# Designing a minibinder for a Bacteriovoracales GAF domain-containing protein

The target is a GAF domain-containing protein from Bacteriovoracales.

Target sequence: MNDLRNWLLECQKIAPELVDWIGIYFKASYLNDEDSTDLVLGPFIGEETEHTRIPIDRGMCGLALREEKIVNVADVRQEAEHIACSLTTRSELVIPLADESGALIAELDIDSNTLDAFSPEIEKKFIEFSKTFKHKK

Starting binder sequence: MTQLEEDWERFLRVMLRHARKLAEMGKTPAEARAYFEASFAENVESNGPLPNVDEVFRAYLEAFRRTFEETARAR

The predicted pose of the binder on its target:
């Protein structure tokens, strides 16, 4: 966990003025060997959140893993599935994370209080950094 | 303390913080209550209910409402 928290701190430096919350959600099946499709909160930087376990059918984190794609939400207030860690969140970027075999095991969740914070240029930087993700349980 | 009890204590802490933020933002009591109700239902679904969930709902809503009103009055 300390290595991943440091990884999040480095990730945050890509656009520190835009990142208000950043964290990793793991598949419960991967992290805890659970017979479950839930996502469980790992390390994070930002305010405490009550969303420590998210069903796969809920929120942008669920959407990203269900569809196996990056989810970039310019305005969270227009998303029916949005689950916000903070009332002030305006935009969100969710990037699926894979192990060395290419299997999706987690996702990087980035919240901003700035509307449409994750422009294509900024998104590209976060995607490139996400490729350095490594985890062994 | 069980993990479920820890999850619900965390939920209350976060909700009281949000009550203050909603009041500072100038939200109405109806808007704040709607936010709390949606959040409570979501937490039941994600983490499961405490025993006597209806009593927990009433107690937590009252704490939330009181915090919201105290913050709104102080503005």
């Amino acid at each position: 966990m300390n290595d991943l928290r440091n990884w999040l701190l480095e990730c945050q430096k890509i656009a520190p003025e835009l990142v208000d919350w950043i964290g990793i959600y793991f598949k419960a099946s991967y992290l805890n060997d659970e017979d479950s499709t839930d996502l469980v909160l790992g390390p994070f930087i930002g305010e405490e959140t009550e969303h420590t376990r998210i069903p796969i059918d809920r929120g942008m984190c669920g959407l990203a893993l269900r569809e196996e794609k990056i989810v970039n939400v310019a305005d969270v207030r227009q998303e029916a599935e949005h689950i916000a860690c903070s009332l002030t969140t305006r935009s969100e970027l969710v990037i699926p994370l894979a192990d060395e075999s290419g299997a999706l095991i987690a996702e990087l969740d980035i919240d901003s209080n700035t509307l449409d914070a994750f422009s294509p240029e900024i998104e590209k930087k976060f995607i490139e950094f996400s490729k350095t993700f490594k985890h062994k349980k | 303390m069980t993990q479920l009890e820890e999850d619900w204590e965390r939920f209350l802490r976060v909700m009281l913080r949000h009550a203050r933020k909603l009041a500072e933002m100038g939200k109405t009591p109806a808007e704040a209550r709607a936010y709390f109700e949606a959040s409570f239902a979501e937490n039941v679904e994600s983490n499961g209910p405490l025993p006597n969930v209806d009593e927990v709902f009433r107690a937590y809503l009252e704490a939330f409402r009181r915090t919201f009103e105290e913050t709104a009055r102080a503005r």

All structures and binding effects here are predicted by computer, not measured in a laboratory.

## Asp7Lys + Lys21Leu + Leu22Gly

In the binder's first helix, Asp7 grazes target Thr52, Lys21 forms a salt bridge with target Glu47, and Leu22 rests on target Leu87. How does Asp7Lys + Lys21Leu + Leu22Gly change predicted binding?

It erodes it, leaving no reliable pose. Losing a charge pair and a hydrophobic contact may contribute, but the replacements cannot be judged separately.

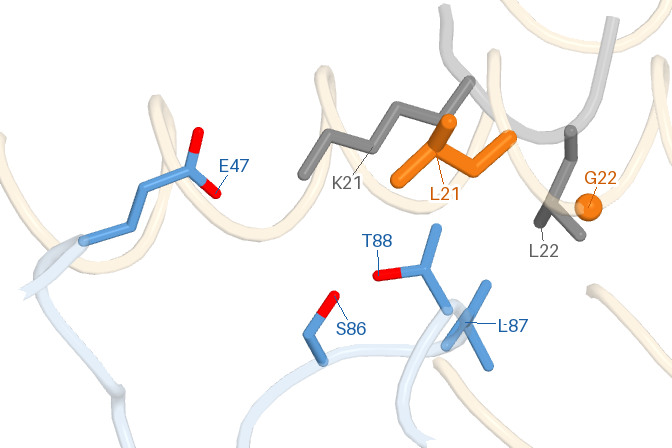
Lys21Leu and Leu22Gly near target Glu47, Ser86, Leu87 and Thr88, with old side chains gray, new ones orange and target residues blue. In every panel, a dashed line is a polar contact in that particular model; the text goes by what most predictions agree on, which may be fewer bonds.

## Phe11Met

Binder Phe11, in the first helix, lies against target Glu50. How does Phe11Met affect the computed favorability of binding?

It goes down, and the binder's placement becomes uncertain. Flexible methionine may be a poor substitute for a broad, rigid ring.

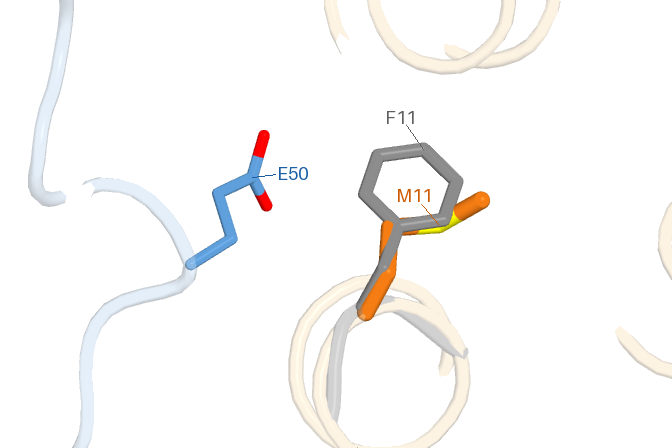
Phe11Met beside target Glu50.

## Arg17Lys

Binder Arg17, also in the first helix, packs and forms a salt bridge with target Glu47 and hydrogen-bonds to the Glu48 backbone. Is Arg17Lys worth making?

Not for binding: little change is expected, and the parent sequence stays. Lys17 holds no lasting contact, so its charge alone may suffice near this acidic loop.

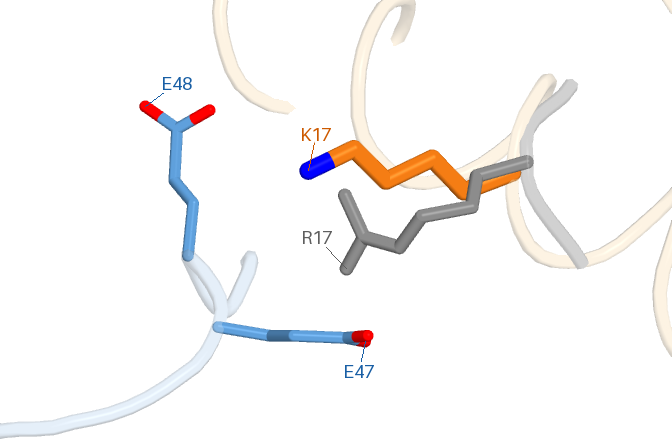
Arg17Lys beside target Glu47 and Glu48.

## Val14Thr + Arg17Tyr + Asn47Asp

Binder Val14 sits against target Glu48, Thr49 and Glu50, and Arg17 pairs with Glu47. In the second helix, binder Asn47 brushes target Glu50, Thr52 and Arg53. What does Val14Thr + Arg17Tyr + Asn47Asp do to predicted affinity?

It reduces it, and no dependable complex emerges. Together the replacements make the binder more negative, which probably suits the target's glutamates poorly.

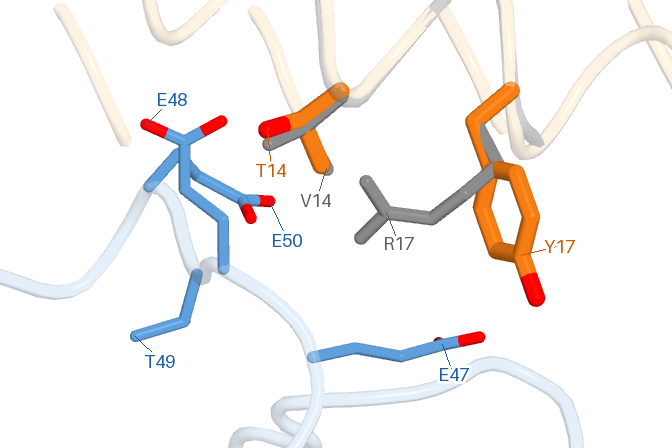
Val14Thr and Arg17Tyr, laid onto the parent's pose, near target Glu47, Glu48, Thr49 and Glu50.

## Arg17Phe

Binder Arg17 engages target Glu47 and the Glu48 backbone. Where does Arg17Phe land relative to the parent sequence in predicted binding?

Below it, with no convincing pose. Phenylalanine offers bulk but neither charge nor a hydrogen-bond donor, suggesting that packing alone is insufficient here.

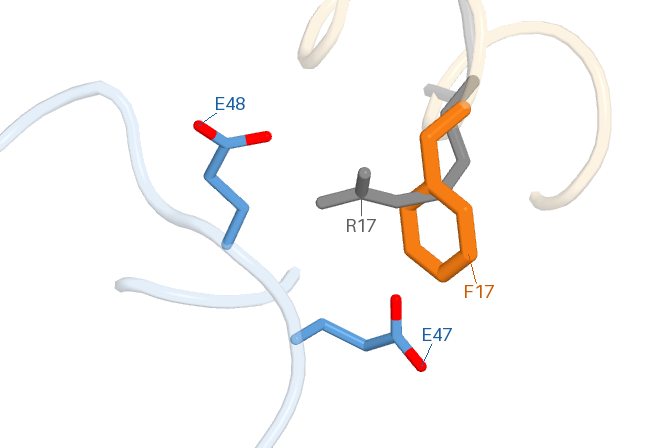
Arg17Phe beside target Glu47 and Glu48.

## Arg17Glu

The same binder arginine forms a salt bridge with target Glu47. How does Arg17Glu change modelled binding?

It weakens it, and the docking is unresolved. Glutamate likely repels target Glu47 and Glu48. Of the substitutes tried here, only positively charged lysine holds level.

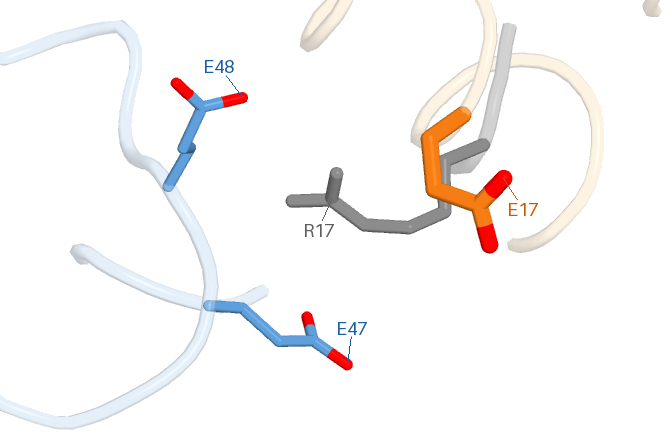
Arg17Glu beside target Glu47 and Glu48.

## Asn43His

Binder Asn43, in the second helix, only skims target Glu50. How does Asn43His affect the computed favorability of binding?

It goes up sharply, and this variant becomes the parent sequence. His43 packs against Glu50, while binder Ser46 gains contact with target Pro55 and binder Asn47 hydrogen-bonds to Thr52. The ring may help seat the second helix against the target.

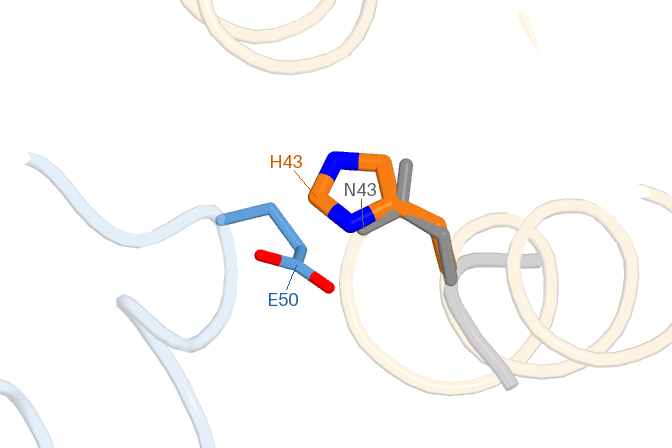
Asn43His beside target Glu50.

## Lys21Gly

Binder Lys21 makes a salt bridge with target Glu47. Is Lys21Gly worthwhile?

Not for binding, which is predicted to stay about level, so the parent sequence is kept. Gly21 only grazes target Leu87. The bridge appears dispensable, perhaps because binder Arg17 also pairs with Glu47.

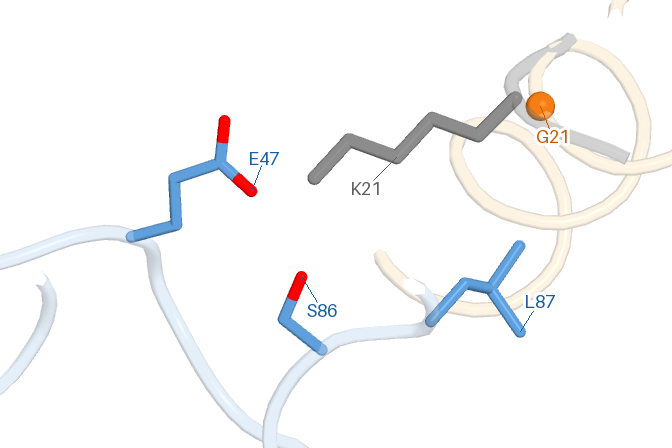
Lys21Gly near target Glu47, Ser86 and Leu87.

## Asp7Ala + Phe11Arg + His43Arg

Binder Asp7 lightly touches target Thr52, while Phe11 and His43 both lie against Glu50. What does Asp7Ala + Phe11Arg + His43Arg do to expected affinity?

It reduces it greatly, leaving no trustworthy pose. Added positive charge apparently cannot make up for losing both rings around Glu50, though no replacement is isolated.

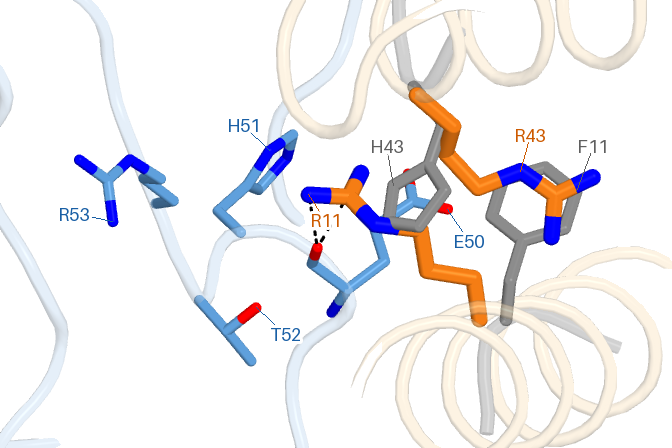
Phe11Arg and His43Arg near target Glu50, His51, Thr52 and Arg53.

## Tyr35Phe

Binder Tyr35, in the second helix, rests on target Leu87. Where does Tyr35Phe land against the parent sequence in predicted binding?

Far below it, and the binder finds no settled position. Only a hydroxyl is removed, and the contact with Leu87 does not explain why it matters so much.

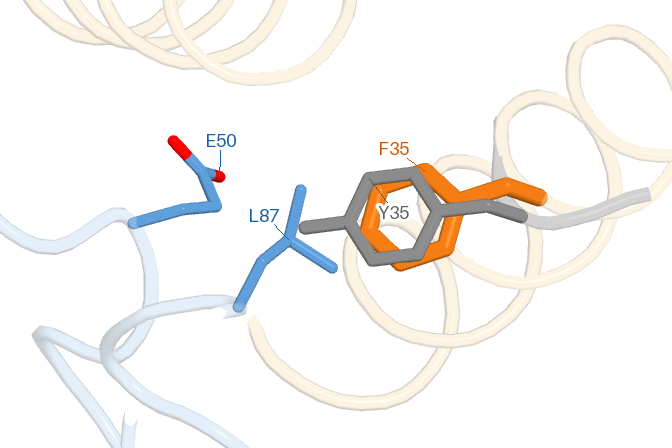
Tyr35Phe near target Glu50 and Leu87.

## Ser46Phe

Binder Ser46, in the second helix, contacts target Pro55. How does Ser46Phe change modelled binding?

It boosts it, giving a new parent sequence. Phe46 packs against target His51, Pro55, Arg58 and Ile83, probably covering a surface that serine is too small to fill. Binder Glu42 gains a hydrogen bond to His51 but sits near the like-charged Glu50. The gain comes despite binder His43 loosening from Glu50 and Asn47 losing its bond to Thr52.

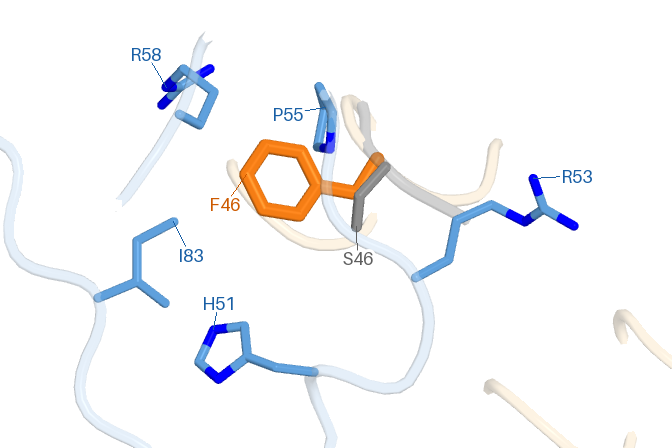
Ser46Phe among target His51, Arg53, Pro55, Arg58 and Ile83.

## Arg13Ile + Leu22Met + Glu42Leu

Binder Arg13, in the first helix, forms a salt bridge with target Glu48. Leu22 meets target Leu87, and Glu42 bonds to His51 near Glu50. How does Arg13Ile + Leu22Met + Glu42Leu affect the computed favorability of binding?

It goes down steeply, with no credible docking. The lost polar contacts may outweigh any relief of repulsion from Glu50, but the blame cannot be divided.

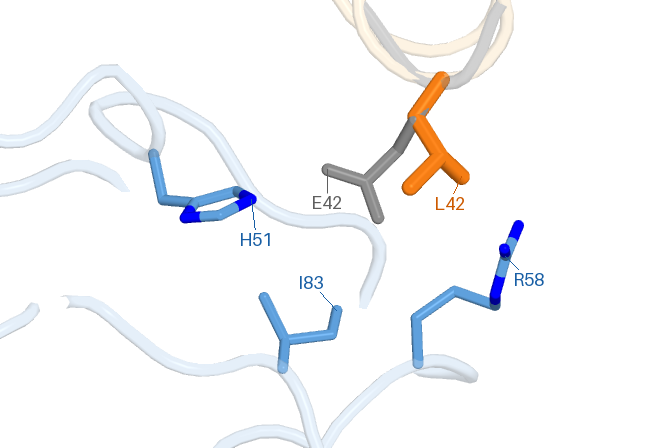
Glu42Leu, laid onto the parent's pose, near target His51, Arg58 and Ile83.

## Asp7Ala + Arg13Gln + His43Tyr

Binder Asp7 and His43 just brush target Thr52 and Glu50, respectively, and Arg13 pairs with Glu48. Is Asp7Ala + Arg13Gln + His43Tyr worth making?

Probably not: binding is predicted to fall a long way, and the pose becomes uncertain. Losing Arg13's salt bridge is a plausible cause, shared with the previous variant, though either other replacement could matter.

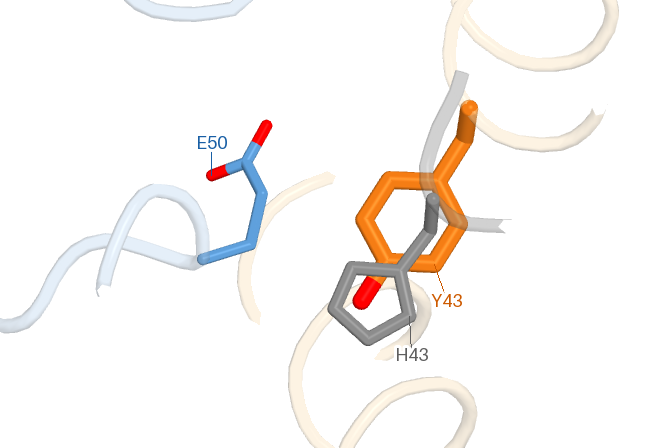
His43Tyr beside target Glu50.

## Arg10Ile + His18Asp + Ser39Lys

In the first helix, binder Arg10 lies against target Glu48 and Thr52, forming a salt bridge with the former, and His18 touches Leu87. Binder Ser39, in the second helix, has no consistent contact. What does Arg10Ile + His18Asp + Ser39Lys do to predicted affinity?

It raises it, and all three replacements enter the parent sequence. Ile10 keeps the packing without the bridge, Asp18 still meets Leu87, and Lys39 packs and forms a salt bridge with target Glu50. Binder Asp7 and Asn47 hydrogen-bond to Thr52, and Phe46 reaches Ile54. The new charge pair may help, but the credit belongs to the set.

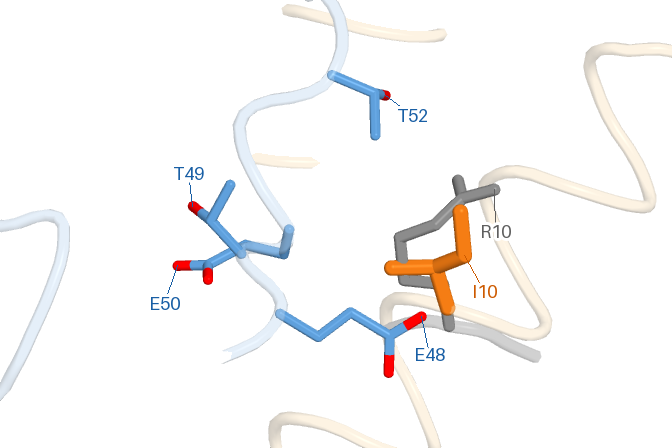
Arg10Ile near target Glu48, Thr49, Glu50 and Thr52.

## Lys39Arg

Binder Lys39 lies against target Glu50 and pairs with its charge. Where does Lys39Arg land relative to the parent sequence in predicted binding?

On par, so lysine stays. Arg39 keeps the salt bridge and bonds to the target's Ala84 backbone, while binder His43 takes over packing on Glu50. Either positive side chain seems to serve.

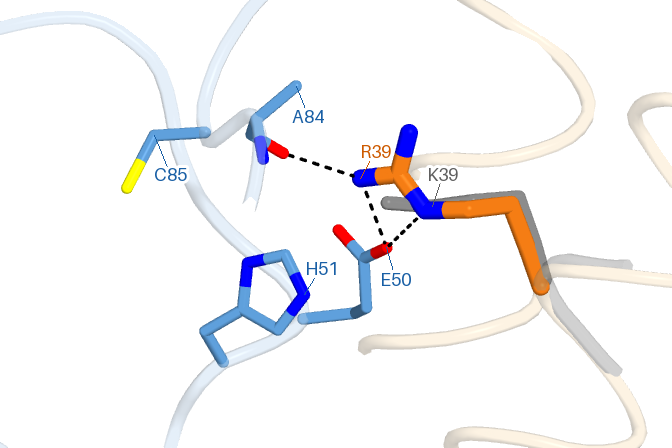
Lys39Arg near target Glu50, His51, Ala84 and Cys85.

## Ile10Arg + Glu42Met + Asn47Gln

Binder Ile10 rests on target Glu48 and Thr52, Glu42 bonds to His51 near Glu50, and Asn47 bonds to Thr52. How does Ile10Arg + Glu42Met + Asn47Gln change modelled binding?

It erodes it, so the parent sequence stands. Arg10 regains the Glu48 bridge and adds packing on Glu50, Gln47 keeps the Thr52 bond, and binder Lys39 bonds to His51. However, Met42 only skims target His51, Arg58 and Ile83, binder Asp7 loses its Thr52 bond, and Phe46 loses His51. A looser fit around His51 and Thr52 may outweigh the gains.

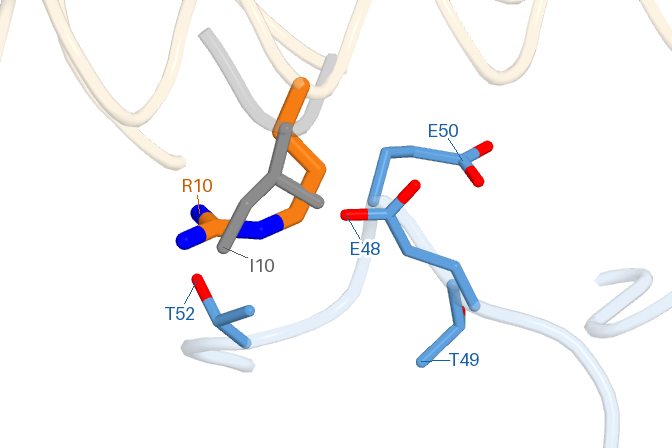
Ile10Arg near target Glu48, Thr49, Glu50 and Thr52.

## What this target wants from a binder

The best design carries Arg10Ile + His18Asp + Ser39Lys + Asn43His + Ser46Phe. It is predicted to bind far better than the start, with a confidently modelled interface.

Final binder sequence: MTQLEEDWEIFLRVMLRDARKLAEMGKTPAEARAYFEAKFAEHVEFNGPLPNVDEVFRAYLEAFRRTFEETARAR

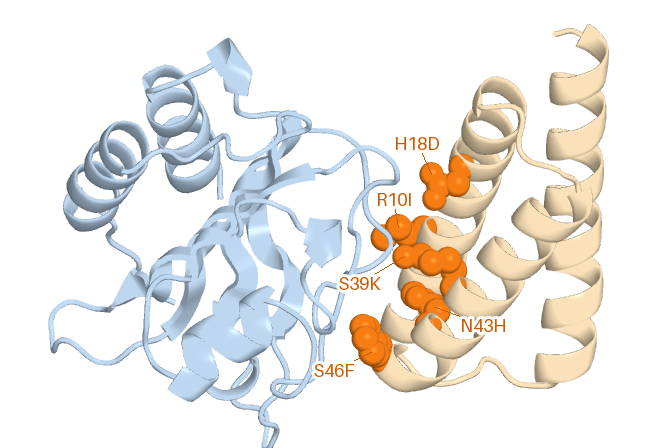
The whole final complex, with the target pale blue, the binder pale orange and side chains that differ from the start as orange spheres.

The predictions favor positive binder residues facing the target's acidic loop: Arg13 at Glu48, arginine or lysine at 17 near Glu47, and lysine or arginine at 39 by Glu50. Lys21's bridge appears optional, and the best design does without one at position 10.

They also favor close packing, with binder Ile10, Phe11 and Val14 along that loop, Phe46 on the patch around target Pro55 and Ile83, and Leu22 and Tyr35 at Leu87. Histidine is preferred to asparagine at binder position 43, although its own contact comes and goes. Binder Asp7 and Asn47 hydrogen-bond to target Thr52, Glu42 bonds to His51, and Glu45 pairs with Arg58.

The predictions argue against phenylalanine or glutamate at binder position 17, methionine at 11, and removing Tyr35's hydroxyl. Replacing Asp7, Arg13, Val14, Leu22 or Glu42 also looks risky, though that evidence comes only from combined replacements.